# Editing a nanobody against receptor-type tyrosine-protein phosphatase S

The target is a fibronectin type-III domain of human receptor-type tyrosine-protein phosphatase S.

Target sequence: PPRKVEAEALNATAIRVLWRSPAPGRQHGQIRGYQVHYVRMEGAEARGPPRIKDVMLADAQWETDDTAEYEMVITNLQPETAYSITVAAYTMKGDGARSKPKVVVTKGA

Starting nanobody, numbered sequentially rather than by an antibody scheme: QLQLVESGGGLVQAGGSMRLSCAASRNYPIAEWGWHRQAPGKQRELVAKIIEDLKAYADSVKGRFTISRDNTKNTVYLQMNSLKVEDTAVYYCAARLEGRLEIYWGQGTQVTVSS

Predicted structure:
């Protein structure tokens, strides 16, 4: 799974997600991209289906191995609402393991 | 053919700030922008890249540099804060068009950080 996954509310409608690529010895081929899954939570229960942000990395010539931190901002979220966030890398052999969920509450409007 | 025009480089005092800009010559849909740098005697290294909503930064610049894009101007920016002497390098803009794998490079702009 991606390493050092962190998430923080930027404002009432946006969450910043940070991560690093999976450990080199735990990759099954070249990473083709990342998926960020997020779902609204009410208490401990998910409400509705998870939403997905999928970003495919382009040419391997641009991929930086362990020395880069990735950042994505999820927008169009509801204020004062908890979201559970996970990140996974995918390769030609399919999706890797998901990170542990991070629950983040957006700020008030 | 796509041309990338860099601007904003120059000399700056350590601790200072500088913003680099790179504009595409044509309004082609750009899928991915990047900034790379090469210091004397070293290999070219990635500084930052942006793909849609995804940004990536080298550890050496995280927290100090910010990549952003303005799609209406077909331009990418690199805001460099808290500059250090080791940031001295030629900075290159790079872009990849949607649906293509080729990477287009600018000619580079020198950034020199004096102590």
């Amino acid at each position: 799974p991606p390493r050092k996954v962190e998430a923080e509310a930027l404002n009432a409608t946006a969450i910043r997600v940070l991560w690093r690529s999976p450990a080199p010895g735990r990759q099954h081929g070249q990473i083709r991209g990342y998926q960020v899954h997020y779902v609204r939570m009410e208490g401990a229960e998910a409400r509705g289906p998870p939403r997905i942000k999928d970003v495919m990395l382009a040419d391997a010539q641009w991929e930086t191995d362990d020395t880069a931190e990735y950042e994505m901002v999820i927008t169009n979220l509801q204020p004062e609402t908890a979201y559970s966030i996970t990140v996974a890398a995918y390769t030609m052999k399919g999706d890797g393991a998901r990170s542990k969920p991070k629950v983040v509450v957006t700020k008030g409007a | 053919q796509l041309q990338l025009v860099e601007s904003g480089g120059g000399l700056v005092q350590a601790g200072g700030s500088m913003r680099l800009s790179c504009a595409a010559s044509r309004n082609y849909p750009i899928a991915e922008w990047g900034w790379h740098r090469q210091a004397p005697g070293k290999q070219r290294e990635l500084v930052a890249k942006i793909i849609e909503d995804l940004k990536a930064y080298a550890d050496s610049v995280k927290g100090r540099f910010t990549i952003s894009r303005d799609n209406t101007k077909n331009t990418v920016y690199l805001q460099m804060n808290s500059l250090k002497v080791e940031d001295t390098a030629v900075y290159y803009c790079a872009a990849r068009l949607e649906g293509r794998l080729e990477i287009y490079w600018g000619q580079g702009t020198q950034v020199t950080v004096s102590s």

Every structure here is predicted, and every verdict on binding is inferred from those structures, never measured.

## Mutant 1

Are the binder edits E32→D, D53→Y and A94→S together a gain or a loss for binding?

A predicted loss, so the starting nanobody remains the template, the design on which edits are made. Binder E32 and A94 originally rest against target W62, while binder D53 forms a salt bridge with target K53. Tyrosine cannot supply that negative charge, but the mutant has no reliable modelled placement, and the blame cannot be divided among the edits.

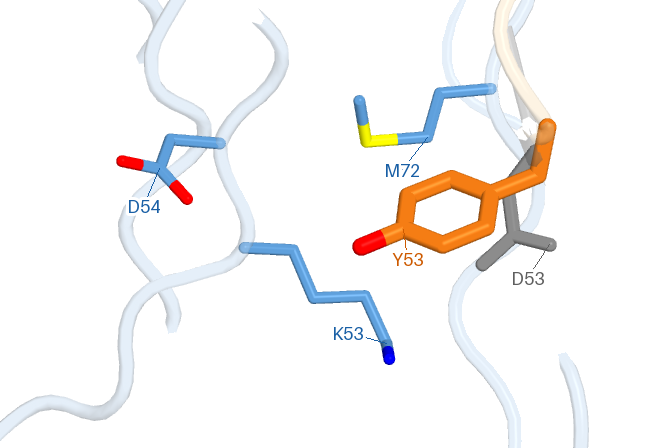
Binder D53→Y near target K53, D54 and M72, with the old side chain gray, the new one orange and target residues blue. Only one of the repeated predictions is pictured each time, with dashes for its possible hydrogen bonds; a bond that most other predictions lack is treated as absent in the text.

## Mutant 2

If only improvements are worth keeping, does A56→V qualify?

It does: predicted binding rises, and this mutant becomes the template. Both alanine and valine at this CDR2 position lie against target Y70. Valine's two extra methyl groups probably fit more snugly against the aromatic ring.

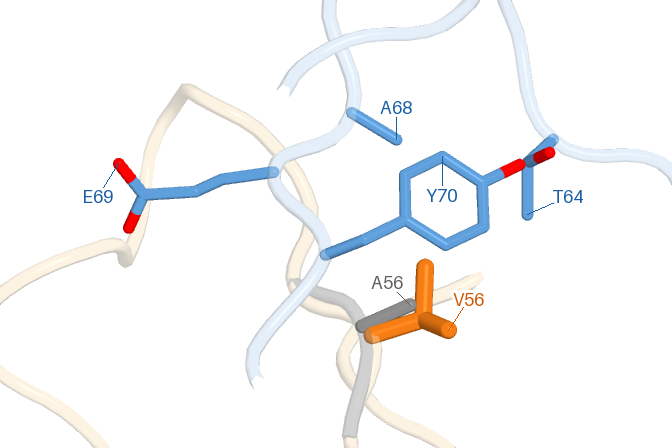
Binder A56→V beside target T64, A68, E69 and Y70.

## Mutant 3

Is combining I51→L, D53→E and V56→A in CDR2 likely to harm binding?

Yes, it is predicted to, and the template stays. Binder L51 keeps isoleucine's contact with target V55 and adds L57, while binder E53 retains the salt bridge to target K53 but loses the packing against it. Binder A56 still meets target Y70, and binder D59 parts from target T67. Undoing the helpful valine plausibly contributes, though the other edits may matter too.

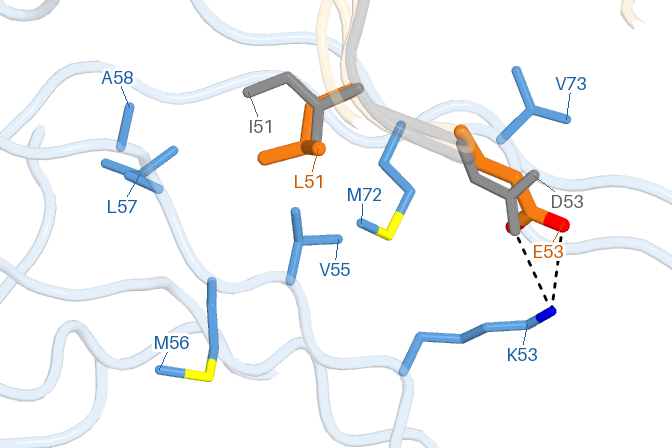
Binder D53→E and I51→L near target K53, V55 and L57.

## Mutant 4

Would you call D53→Y, K55→E and I103→M a gain or a loss?

A large predicted loss. In the template, binder D53 pairs with target K53, binder K55 shares a backbone hydrogen bond with target E71, and binder I103 touches target Q61 and W62. The mutant's position on the target is uncertain. Removing a salt bridge and putting an acid near E71 could both hurt, but neither is tested alone.

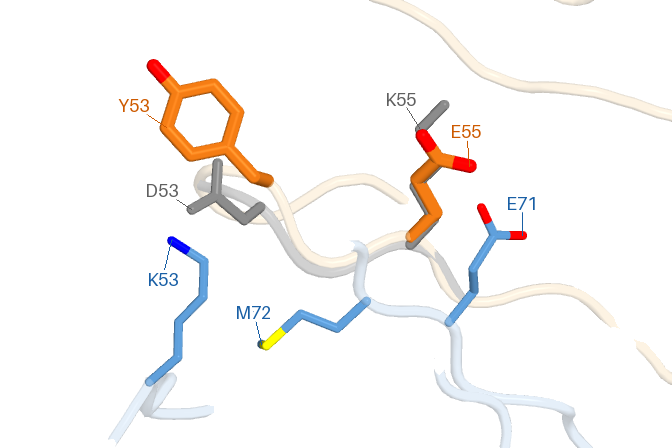
Binder D53→Y and K55→E, laid onto the template's pose, with target K53, E71 and M72.

## Mutant 5

Does I103→L earn a place on a budget reserved for better binders?

No, predicted binding drops steeply. Isoleucine in CDR3 sits against target Q61 and W62, whereas the leucine mutant cannot be placed with confidence. The two residues match in size and are both hydrophobic, so shape may matter here, perhaps isoleucine's branch next to the backbone.

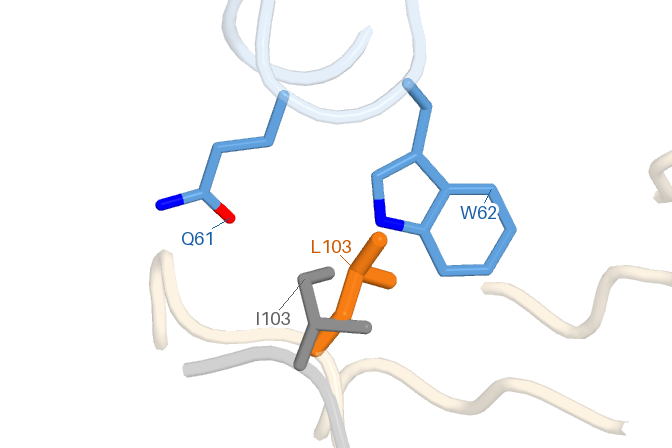
Binder I103→L, superimposed on the template's pose, beside target Q61 and W62.

## Mutant 6

Are K55→R, L101→N and R96→L likely to do harm together?

No, they are predicted to help, and all three enter the template. Binder R55 keeps the backbone hydrogen bond to target E71. In CDR3, L96 touches target A60 as well as the A58 that arginine reached, while N101 only grazes target D59 and A60, where leucine rested on D59. A nonpolar leucine plausibly suits the two alanines, but the credit belongs to the set.

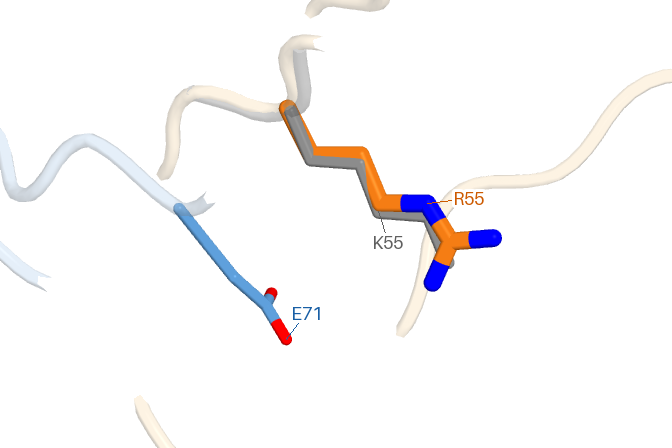
Binder K55→R next to target E71.

## Mutant 7

Which way does E32→Y move binding?

Sharply down, by prediction. This CDR1 glutamate hydrogen-bonds to the backbone of target A58 and lies against A58 and W62. Tyrosine keeps both neighbours but loses the bond. Binder H36 also leaves target W62, and binder D59 leaves target T67, suggesting that the bulky ring unsettles the wider fit.

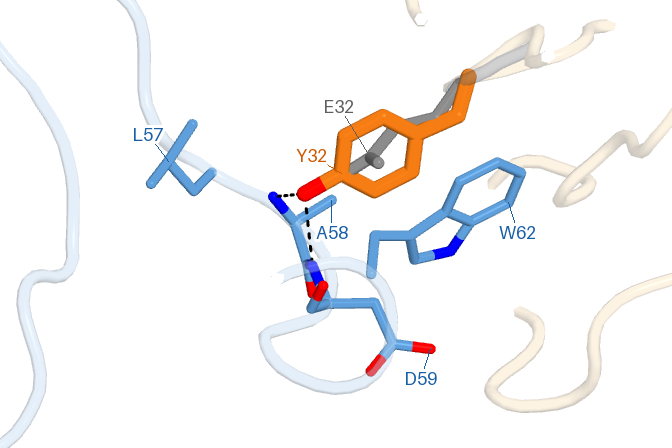
Binder E32→Y among target L57, A58, D59 and W62.

## Mutant 8

Does R55→S qualify as an improvement?

It does not; computed binding goes down. The hydrogen bond to target E71 survives, as it uses only backbone atoms, so the contacts do not explain the decline. One possibility is that a long, positive side chain is useful near the acidic E71.

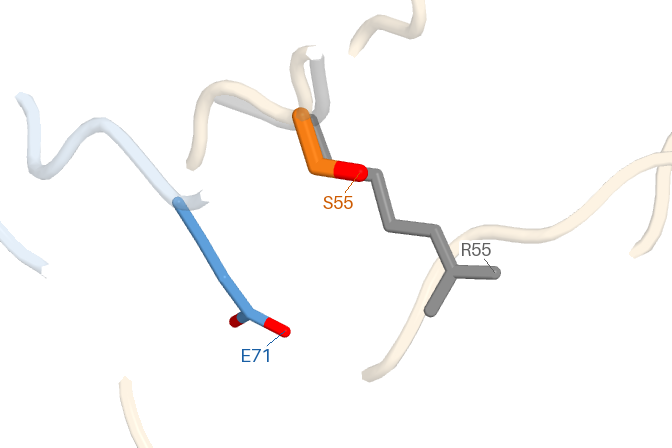
Binder R55→S alongside target E71.

## Mutant 9

Is R55→I likely to be harmful?

Yes, and the predicted harm is large. The backbone bond to target E71 persists, but binder L96 loses touch with target A60. Isoleucine removes the positive charge, as serine does, and its branched bulk may also be awkward where the two backbones pair.

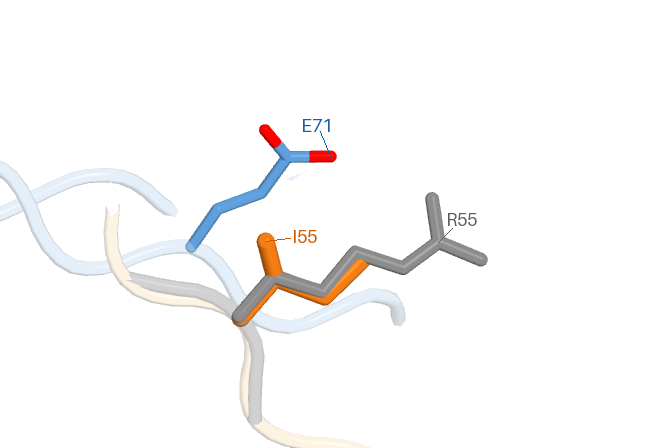
Binder R55→I with target E71.

## Mutant 10

Do L54→F, L96→V and N101→S add up to a gain or a loss?

A heavy loss, as modelled. Binder L54 nestles among target W19, V55, Y70 and M72; phenylalanine gives up Y70 and reaches target V36 and D54. Binder position 96 trades target A58 and A60 for W62, and S101 settles against target D59, which asparagine only brushed. The ring may suit the hydrophobic patch poorly, though the CDR3 edits could share the blame.

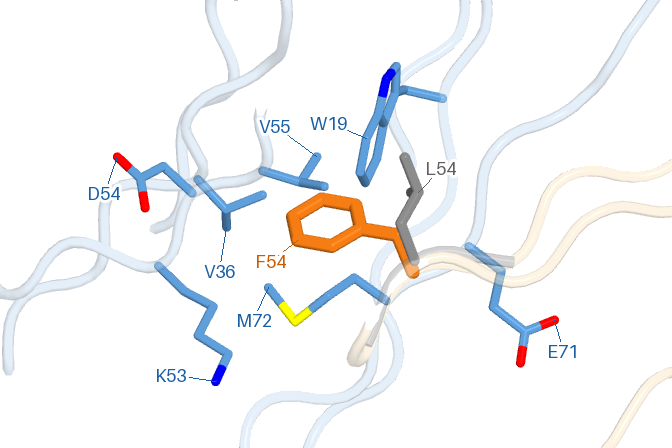
Binder L54→F amid target W19, V36, D54, V55 and M72.

## Mutant 11

With room only for stronger binders, does V56→L make the cut?

No, expected binding falls a long way. Valine meets just target Y70, while leucine also reaches T64, A68 and E69. More contact need not mean a better fit: the longer side chain may crowd the stretch where CDR2 pairs with the target's strand.

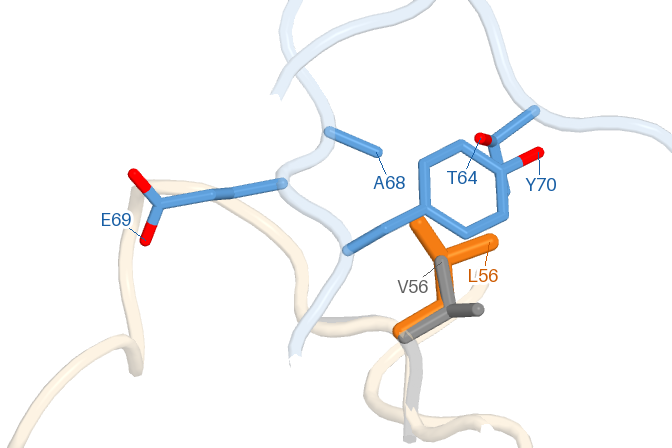
Binder V56→L facing target T64, A68, E69 and Y70.

## Mutant 12

Should we expect N101→K to hurt?

No, it is predicted to be about neutral, and the template keeps N101. Asparagine skims target D59 and A60, and lysine merely skims target Q61. The new charge forms no salt bridge, which fits a position on the rim of the interface.

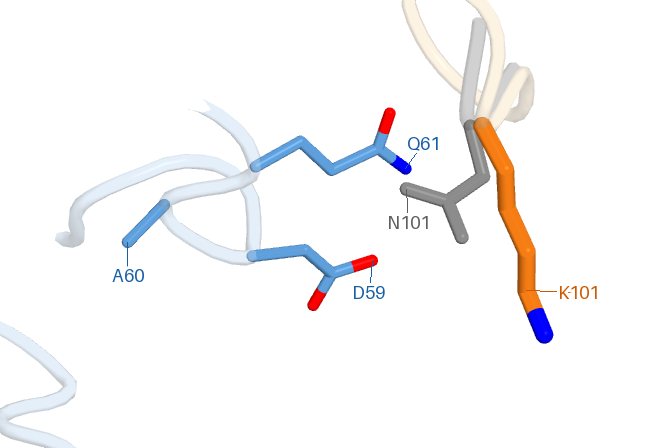
Binder N101→K near target D59, A60 and Q61.

## Mutant 13

Is V56→Y a gain or a loss, in your view?

A large loss, going by the prediction. Tyrosine keeps target Y70 and adds T64 and A68, but binder D59 comes away from target T67. With alanine, leucine and tyrosine all trailing valine, this site seems to offer only a small space to fill.

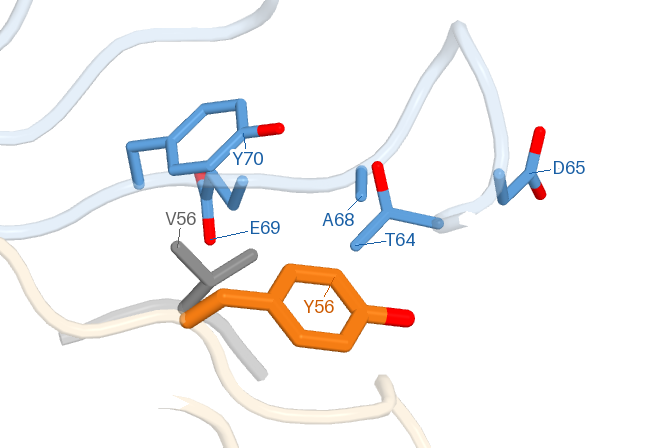
Binder V56→Y beside target T64, D65, A68 and Y70.

## Mutant 14

If a mutant must improve binding to be kept, does I103→R pass?

No, modelled binding weakens. Arginine leaves target Q61 and W62 to form a salt bridge with target D59. Binder I51 gains target L57, but binder E32 loses its bond to target A58, and binder A94 and L96 lose target W62 and A60, respectively. The new charge pair apparently cannot repay the disruption along this target loop.

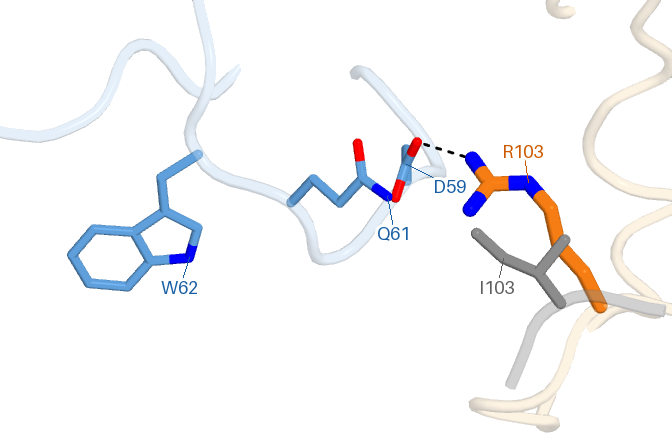
Binder I103→R with target D59, Q61 and W62.

## Mutant 15

Is R55→K likely to damage binding?

No, predicted binding is about level, and R55 stays. Lysine keeps the backbone bond to target E71, although binder H36 and L96 lose contact with target W62 and A60, respectively. Either positive residue seems to serve, which suggests that mutant 6 owes its gain mainly to its CDR3 edits.

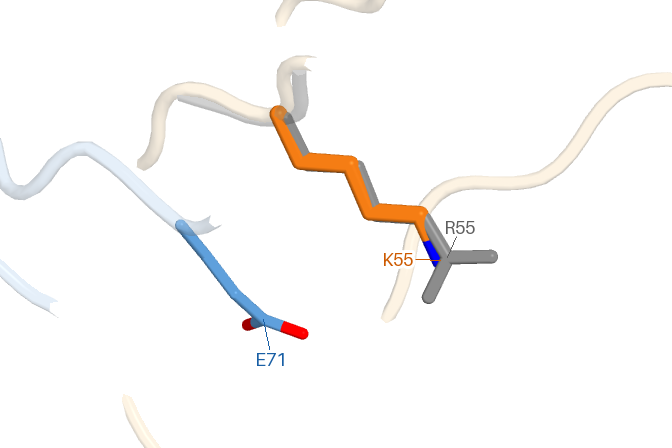
Binder R55→K beside target E71.

## Mutant 16

Does binding gain or lose from I103→W?

It is predicted to lose. Tryptophan keeps target W62, drops Q61, and both touches and hydrogen-bonds to target D59. As with arginine, binder I51 gains target L57 while binder A94 and L96 lose target W62 and A60. A large residue here may push neighbouring parts of CDR3 off the loop.

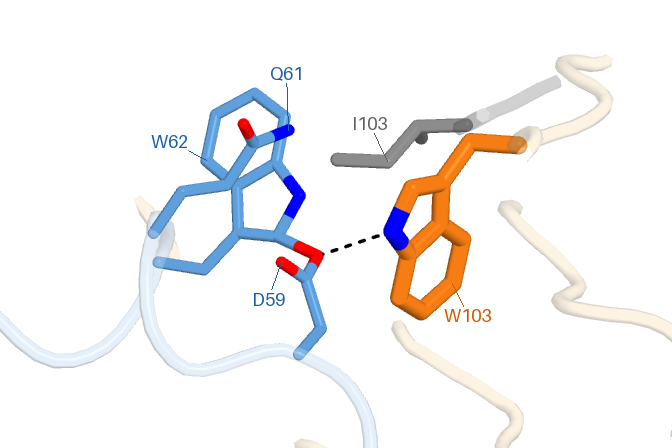
Binder I103→W near target D59, Q61 and W62.

## Mutant 17

Would K49→P, L54→V and N101→L qualify on a budget for improvements only?

No, predicted binding is far poorer. In the template, binder K49 leans on target W62, binder L54 fills the patch around target W19, and binder N101 is peripheral. No dependable arrangement emerges for the mutant. Proline may distort the binder's strand and valine may be too short for the patch, but these effects cannot be separated.

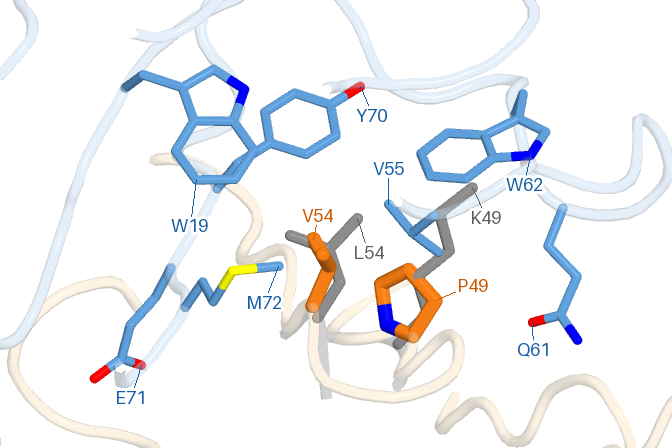
Binder L54→V and K49→P with target W19, V55, W62, Y70 and M72.

## Mutant 18

Is I103→T likely to be harmful to binding?

No, it is predicted to be beneficial, and threonine joins the template. It gives up target Q61 but stays against target W62 and adds a hydrogen bond to it. Threonine branches next to the backbone, as isoleucine does, so it probably preserves a useful shape while contributing a hydroxyl group.

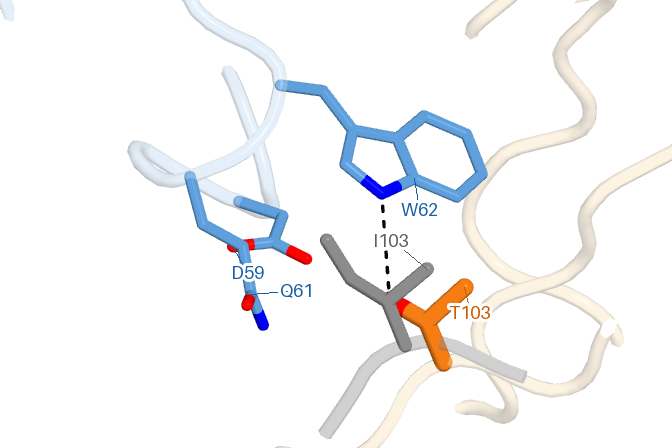
Binder I103→T beside target D59, Q61 and W62.

## What does this target want from a binder?

The best design overall is mutant 18, which carries A56→V, K55→R, R96→L, L101→N and I103→T. Its predicted binding is far better than the starting nanobody's, and its interface is modelled with moderate confidence.

Final sequence: QLQLVESGGGLVQAGGSMRLSCAASRNYPIAEWGWHRQAPGKQRELVAKIIEDLRVYADSVKGRFTISRDNTKNTVYLQMNSLKVEDTAVYYCAALLEGRNETYWGQGTQVTVSS

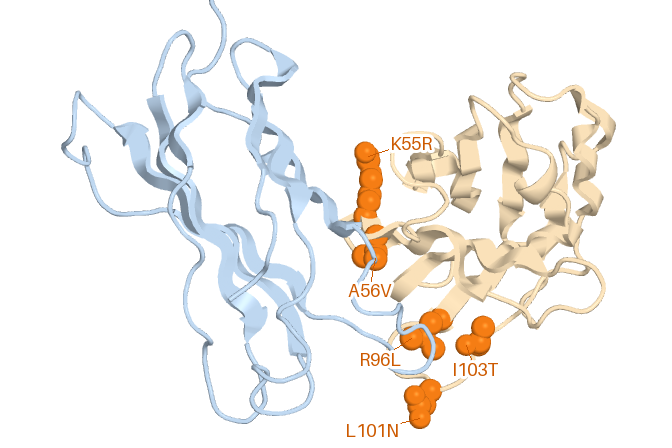
The whole final complex, with the target pale blue, the binder pale orange and side chains that differ from the start as orange spheres.

The predictions favor a binder that holds two neighbouring surfaces. On the target's strands, binder R55 and Y57 pair backbone to backbone with target E71 and E69. Binder L54 sits among target W19, V55, Y70 and M72, flanked by binder I51 on target V55 and binder V56 on target Y70. Salt bridges join binder D53 to target K53 and binder D59 to target R20. Single edits support valine at binder position 56 and arginine or lysine at 55, while the case for keeping D53 and L54 rests on contacts and combined edits.

The other surface is the target loop bearing W62, whose side of the interface is met by binder E32, H36, K49, A94 and T103. Here the predictions favor compact packing backed by hydrogen bonds: binder E32 and K49 bond to the backbone of target A58 and W62, and a small, branched threonine at 103 also bonds to W62. Binder L96 offers target A58 a nonpolar neighbour, and position 101 accepts asparagine or lysine about equally.

The predictions disfavor tyrosine at binder position 32, serine or isoleucine at 55, leucine or tyrosine at 56, and leucine, arginine or tryptophan at 103. Larger side chains often reach new target residues, yet the modelled gains come from modest changes in size that keep the backbone pairing and the packing around W62 intact.